A tyrosine stands among alanines, a glutamate and a run of larger hydrophobic side chains on the mostly helical site considered here. The target was a DUF397 domain-containing protein from Bacteroidota, possibly just one domain of it, and the binder was a nanobody. All structures and binding effects described here were predicted by computation, and none was measured in a laboratory.

Target sequence: MCTPTVIARKGNIAVTQCVNCKMVNIWNKSILISFTFSQFSSFVDVTSELEFDDYLESSPGGEEIVVLATPYPDISLVFTREEWYNFFAALAEATYMQEIYRMVHS

Starting nanobody: EVQLVESGGGLVQPGGSLTLSCAASGSLSGILVMAWYRQAPGKKRELVAGITPDGRAVYMDSVKGRFTISRDNAKNSVYLQMNSLRAEDTAVYYCAALKPLYRRSGNTRLYWGQGTLVTVSS

Folding the sequences together gives this model.
Amino acid sequence: MCTPTVIARKGNIAVTQCVNCKMVNIWNKSILISFTFSQFSSFVDVTSELEFDDYLESSPGGEEIVVLATPYPDISLVFTREEWYNFFAALAEATYMQEIYRMVHS
Amino acid sequence: EVQLVESGGGLVQPGGSLTLSCAASGSLSGILVMAWYRQAPGKKRELVAGITPDGRAVYMDSVKGRFTISRDNAKNSVYLQMNSLRAEDTAVYYCAALKPLYRRSGNTRLYWGQGTLVTVSS
């Protein structure tokens, strides 16, 4: 039985994991992105060290945004500065909480 | 840069209680998980308890039911209430705080305090 645990929450972002199913889910309102543990680790690694200011574009409404590729080539995530911060803060918390949960269950 | 200052350590008899405090100062916005670790002489530093910004707490098995972690987000402070203390709880206790660095997406830093000594002895 898969019993997901919330391992991070920031703004509209929640990250859950299920140790039995070995899955990590990122919840962002209308979007749910599912990863295996290794896919999640790779996504965090590949997206680390990105700076919002280096990739700025303008949205159709004139907002400053960044477009982030996902492992699904036809789907991208679009972030304002606040959304970008919240997204990666949630990933950072999730990564550290994964480490904490491993420490307490070893 | 974040500075963490622990207080509340001291000498206590077995079965006694102590409350540790950790106050954060400096660039405090965006602090995420805060935690307590401890290190006894000749042993590796080990996690004691952690707490998320929304108050979800996790404990090592040997302290569950005896220790309670809490945080005050307005003060950027974390506390460890230690009850029913045992000789094996003797250690230097360290506060830690996870903070994302402003300029890079996946870039975080784990900040450490200098430690406060807890001695549980007759």

Residues are numbered sequentially along each chain, not by an antibody scheme. Each mutant was built on the best design so far, called the working design, and compared with it.

The first mutant, G106P/T108A in CDR3, was predicted to improve binding. The starting nanobody could not be placed reliably on the target, but now P106 lay against target W84 and F88, while A108 grazed target A92. Proline restricts a loop that glycine leaves flexible and offers a nonpolar ring to aromatic neighbours, which may have helped, although the two changes were not separated here. Both entered the working design.

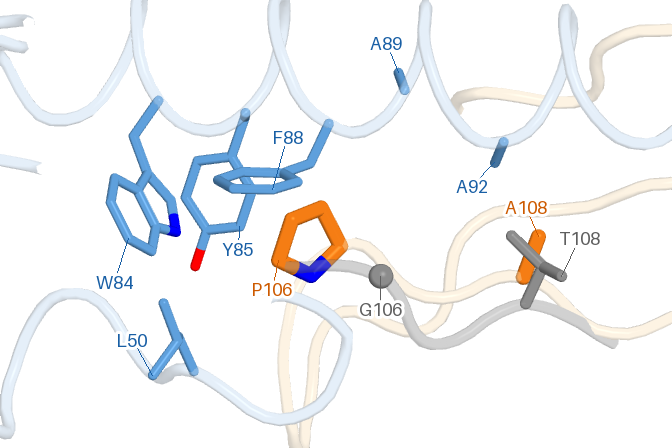
G106P/T108A near target W84, F88 and A92, with the old binder laid onto the new pose, old side chains in gray, new ones in orange and target residues in blue. These views use one predicted model apiece and draw its polar contacts as dashes; some don't hold up in repeat predictions, and the text doesn't count them.

D54Q/R104Y was expected to reduce affinity sharply. In CDR2, D54 had formed a salt bridge with target R9 while lying near the like-charged target E93, and in CDR3, R104 had only brushed target E51. The mutant had no dependable pose. Losing the salt bridge is one possible cause, but the new aromatic ring in CDR3 could also have contributed. Neither change was kept.

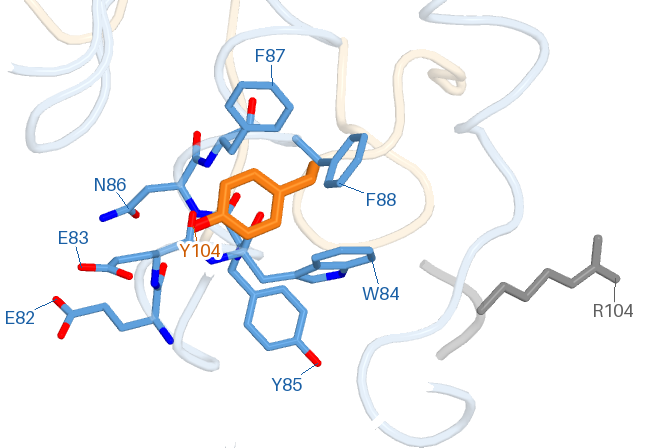
R104Y near target W84, Y85 and F88, with the mutant laid onto the earlier design's pose.

With L32M alone, predicted binding was greatly reduced. This CDR1 leucine had rested against target A89 and E93, one helical turn apart, and with methionine the model no longer settled on a binding mode. Both side chains are hydrophobic, so the compact, branched shape of leucine probably mattered more than its nonpolar character alone. L32 stayed.

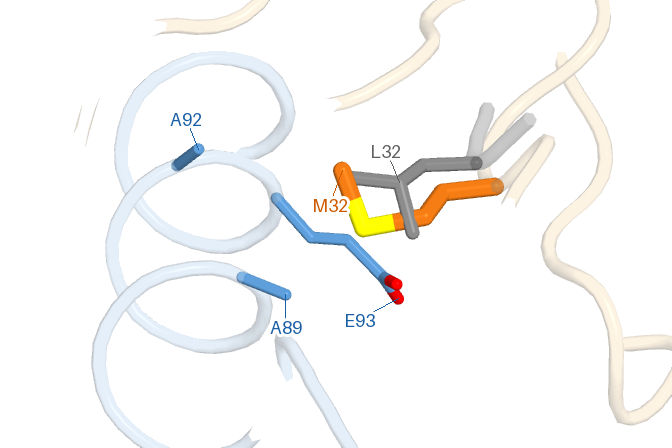
L32M beside target A89, A92 and E93.

The CDR3 pair P100L/R104E was predicted to strengthen binding. Where P100 had scarcely reached target A89, leucine packed against both Y85 and A89. At binder position 104, a glancing contact with target E51 gave way to packing on target F52, a salt bridge with R81 and a backbone hydrogen bond to W84. These gains plausibly outweighed the lost packing of binder N107 on target S48, and both changes were carried forward.

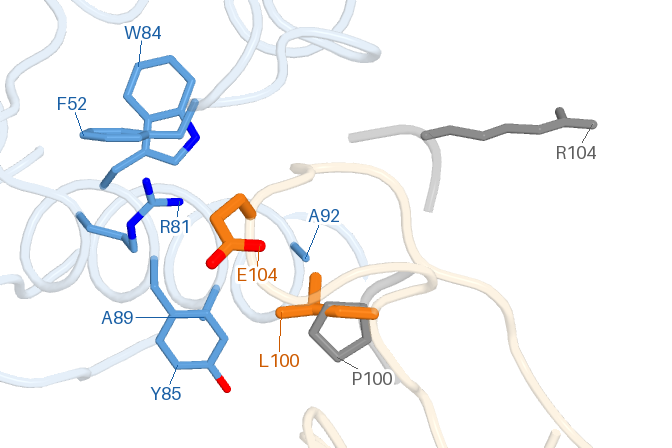
P100L/R104E among target F52, R81, W84, Y85 and A89, with the old binder laid onto the new pose.

The modelled interface deteriorated severely with A35N/S105E. Binder A35, in CDR1, had lightly touched target Y96, and S105, in CDR3, had skimmed target L50 and E51. No reliable pose remained to inspect. Asparagine may have crowded the tyrosine, or the added glutamate may have been repelled by target E51. The pair was dropped.

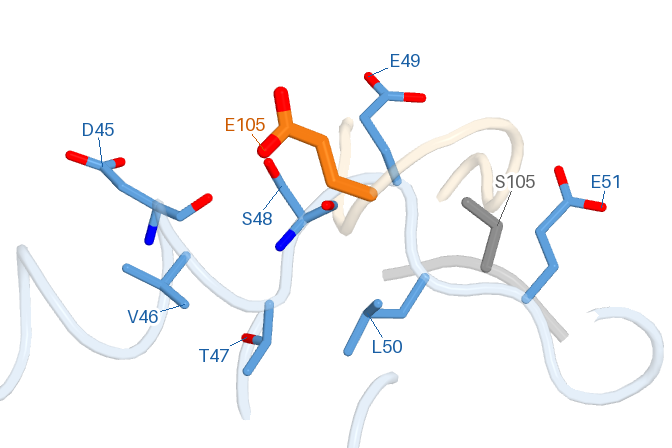
S105E near target S48, E49, L50 and E51, with the mutant laid onto the earlier design's pose.

A108T, which restored the starting residue in CDR3, was predicted to weaken binding. Alanine and threonine both made only marginal contact with target A92, so the local contacts did not explain the difference. Elsewhere, binder L32 lost its packing on target A89, suggesting that the branched threonine shifted the fit indirectly. This single change supported keeping A108.

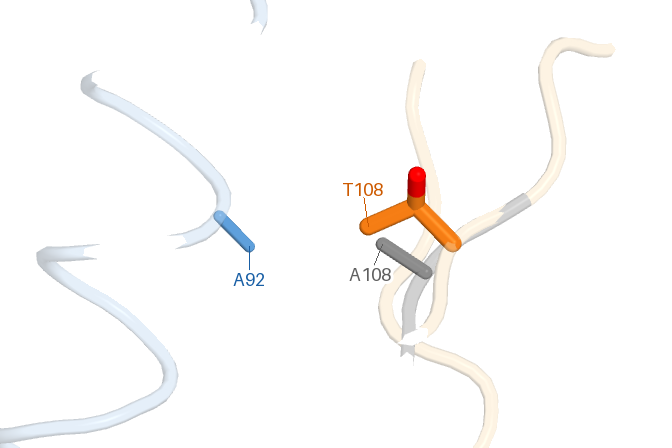
A108T next to target A92.

L32V/L98M was expected to lower affinity by a wide margin. Binder L32 had sat against target A89, and L98, in CDR3, against the ring of target Y96. The mutant could not be positioned with confidence. Valine shortens the reach of leucine, while methionine trades its branching for flexibility. As with L32M, side-chain shape seemed important, though either change could have been responsible. Both leucines remained.

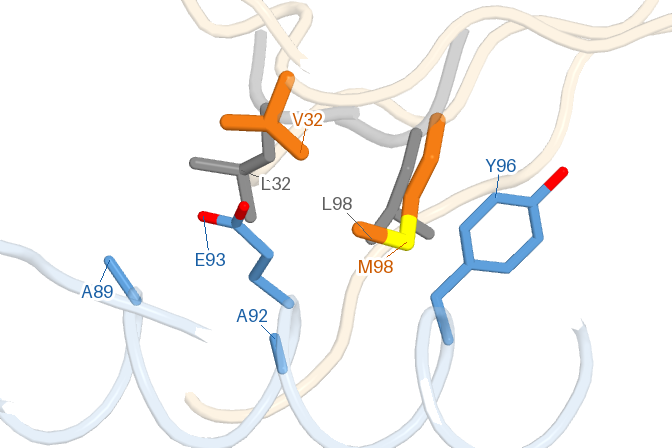
L32V/L98M with target A89, A92, E93 and Y96.

Predicted binding was reduced by V58L/P106G. In CDR2, V58 had nestled among target I100, Y101 and V104, while P106 had packed on target S48 and F88. The mutant adopted a different pose, with L58 against target M103 and the backbone of G106 hydrogen-bonded to target Y101. A larger side chain in one loop or added flexibility in the other may have unsettled the earlier arrangement. The working design was left as it was.

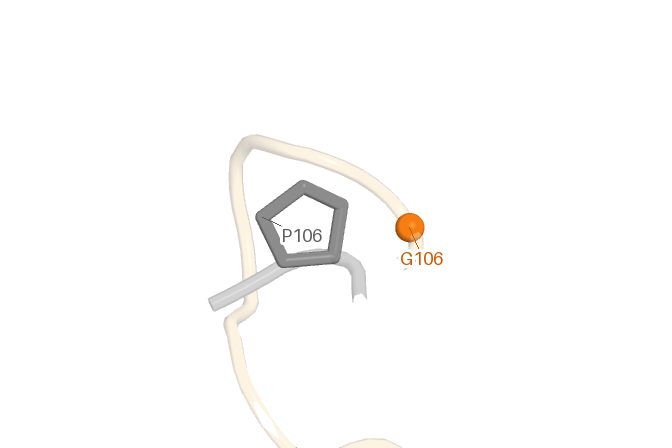
P106G, with the old binder laid onto the new pose.

The CDR2 mutant T52K/R56L was predicted to impair binding severely. T52 had packed against target E93 and M97. R56 had formed a salt bridge with that same glutamate, lain against target V6 and hydrogen-bonded to its backbone. Leucine can supply neither polar interaction, and lysine may have been too long for the space threonine occupied. With no trustworthy pose, these explanations remained inferences, and the mutant was set aside.

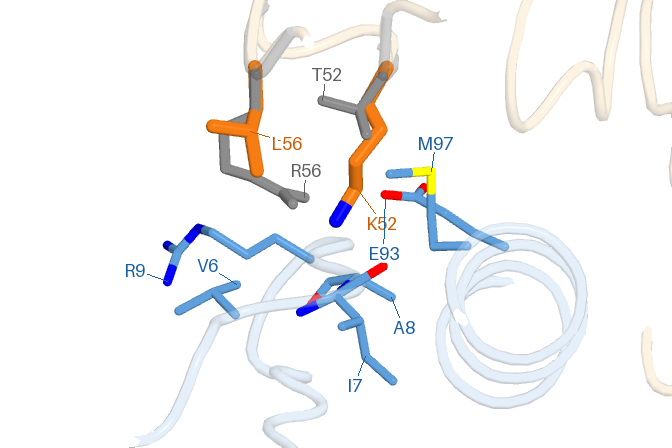
T52K/R56L near target V6, R9, E93 and M97, with the mutant laid onto the earlier design's pose.

For A35W/Y102K, expected affinity fell steeply. A35 had just reached target Y96, whereas Y102, in CDR3, had held no consistent contact with the target. The mutant yielded no convincing complex. Fitting tryptophan into the space of an alanine seemed the likelier difficulty, although an effect of the added lysine could not be excluded. Neither change was adopted.

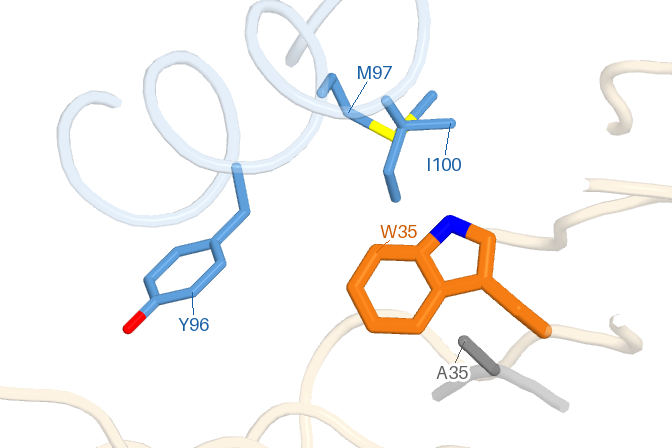
A35W beside target Y96, M97 and I100.

Y102S on its own was expected to enhance affinity. The tyrosine had lacked a stable partner on the target, and serine made only a faint contact with target F88, too little to explain the result. Perhaps a small polar residue let CDR3 settle more comfortably than a bulky ring did. S102 joined the working design.

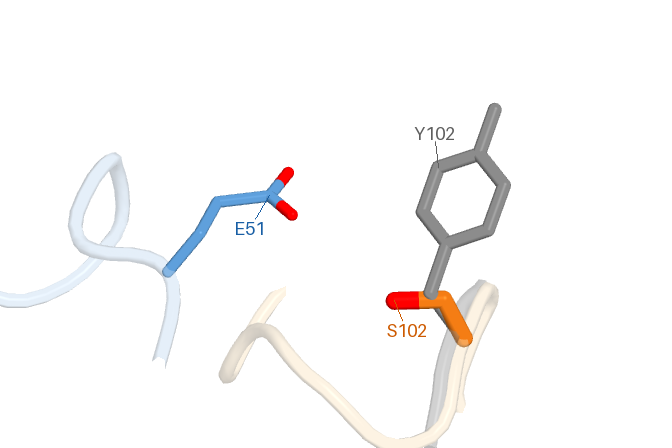
Y102S with target E51.

Y59I/N107T was predicted to weaken binding greatly. At position 59 in CDR2, either residue merely grazed target V104. In CDR3, however, N107 had hydrogen-bonded to the backbone of target S48, and the shorter threonine kept only a slight touch. Two framework contacts also disappeared, those of binder Y37 with target M103 and binder L47 with target V104. The disturbance thus appeared to spread beyond the changed residues, and the pair was rejected.

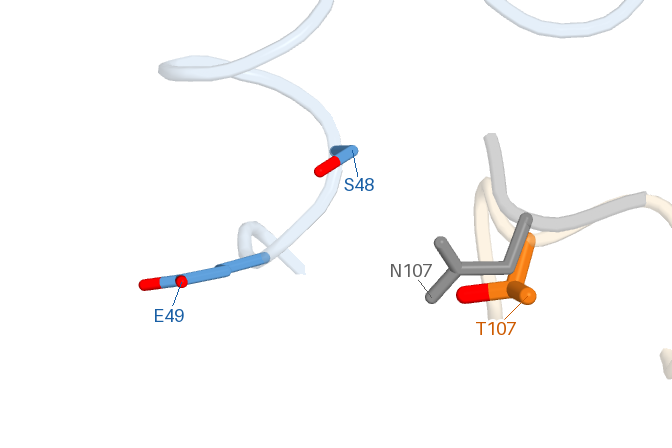
N107T next to target S48 and E49.

With R56H, the modelled interface deteriorated. Histidine made a hydrogen bond to target Y101, but gave up arginine's salt bridge with target E93 and its packing and backbone hydrogen bond at target V6. The change also removed a like-charge approach to target R9, and packing was gained between binder L98 and target A92 and between binder E104 and target F52. Arginine's reach and charge were apparently worth more than these compensations, so R56 stayed.

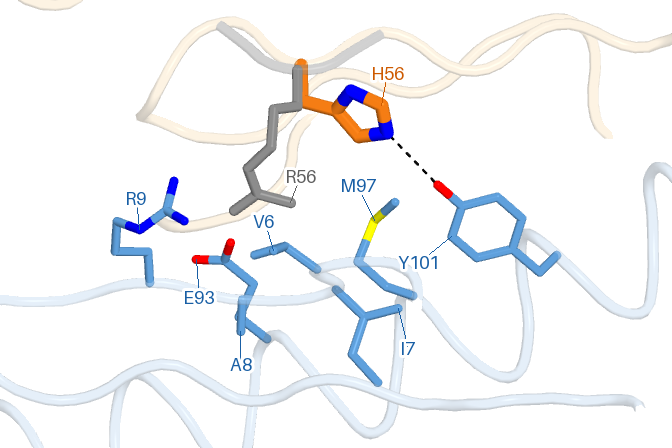
R56H among target V6, R9, E93, M97 and Y101.

S105L was expected to reduce affinity. The CDR3 serine had lightly touched target S48, L50, E51 and F88, whereas leucine pressed against target E49 and E51. Binder N107 meanwhile lost its hydrogen bond to the backbone of target S48. Closer packing need not help when it sets a hydrophobic group against acidic residues and costs a nearby polar bond. Serine was retained, and a preference for a small residue here would also fit the earlier mutant containing S105E.

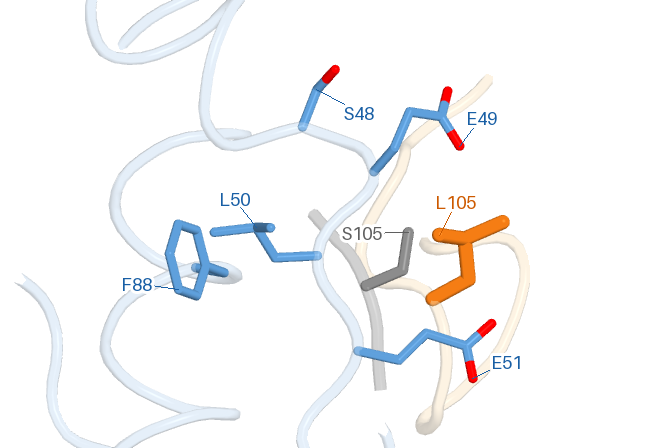
S105L beside target S48, E49, E51 and F88.

The modelled interface improved with L28V/L100Q. Position 28, in CDR1, had no lasting target contact with either side chain. L100 had packed on target Y85, F88 and A89, and glutamine kept only A89. Binder L47 also lost its packing on target V104, and binder D54 its salt bridge with target R9. The contacts therefore did not account for the gain, and neither change could be credited alone. Both passed into the working design.

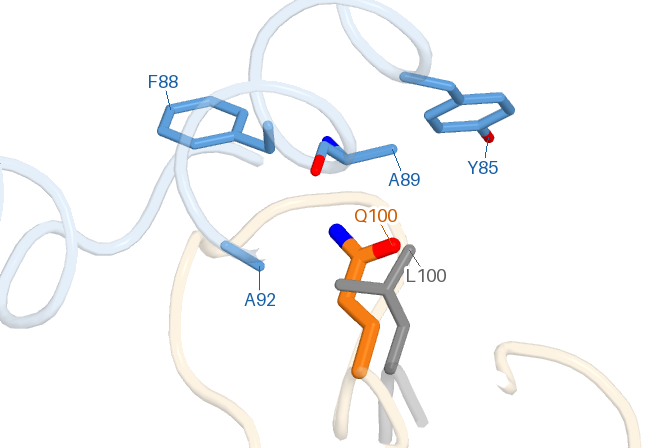
L100Q near target Y85, F88, A89 and A92.

D54Y/P106L was predicted to impair binding heavily. By this stage, binder D54 was notable only for lying near the like-charged target E93, while P106 was tucked among target V44, S48, F88 and L91. The mutant had no well-defined pose. Any relief of repulsion may have been outweighed by the bulk of tyrosine or the loss of proline's rigid fit, and both changes were discarded.

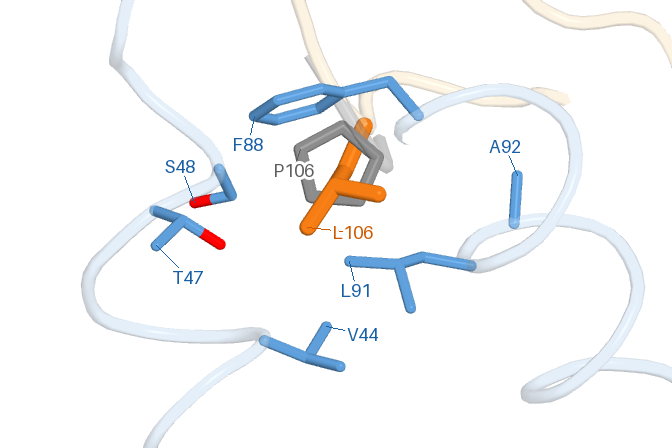
P106L among target V44, S48, F88 and L91.

The best design overall carried L28V/P100Q/Y102S/R104E/G106P/T108A relative to the start. Its predicted binding was greatly improved, and its interface was modelled with confidence.

Final nanobody: EVQLVESGGGLVQPGGSLTLSCAASGSVSGILVMAWYRQAPGKKRELVAGITPDGRAVYMDSVKGRFTISRDNAKNSVYLQMNSLRAEDTAVYYCAALKQLSRESPNARLYWGQGTLVTVSS

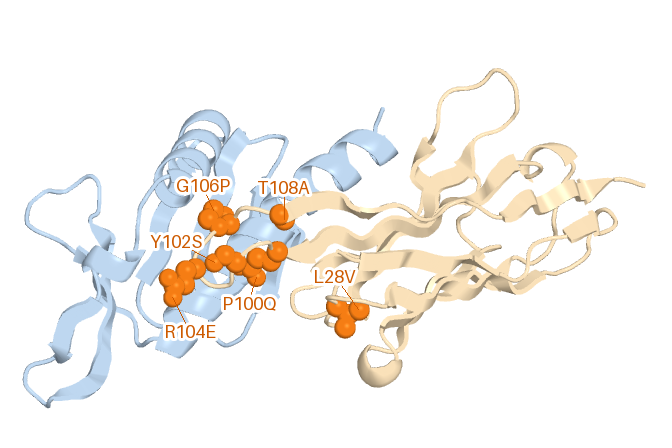
The whole final complex, with the target in pale blue, the binder in pale orange and the side chains that differ from the start as orange spheres.

Taken together, the predictions favored a binder that covered the target's helical surface with closely fitting, largely nonpolar side chains. Target Y96 was central, packed by binder V33, L98 and L110 and hydrogen-bonded by framework Y37. On one side, binder L47 and V58 together covered target I100, Y101, M103 and V104. On the other, a leucine at binder position 32 met target A92 and E93, and a proline at 106 fitted among target V44, S48, F88 and L91. Binder T52 lay against target E93 and M97, Q100 against A89, and R103 against Y85.

Around this surface, the models favored complementary charges: a long, positive arginine at binder position 56 for target E93 and the V6 backbone, and a glutamate at 104 for target R81, although that glutamate was never tested alone. Small residues were preferred at binder positions 102, 105 and 108, and perhaps at 35. The predictions argued against methionine at 32, histidine at 56, leucine at 105 beside the target's acidic residues, and threonine at 108. Less directly, the paired changes cautioned against enlarging binder A35 or replacing P106.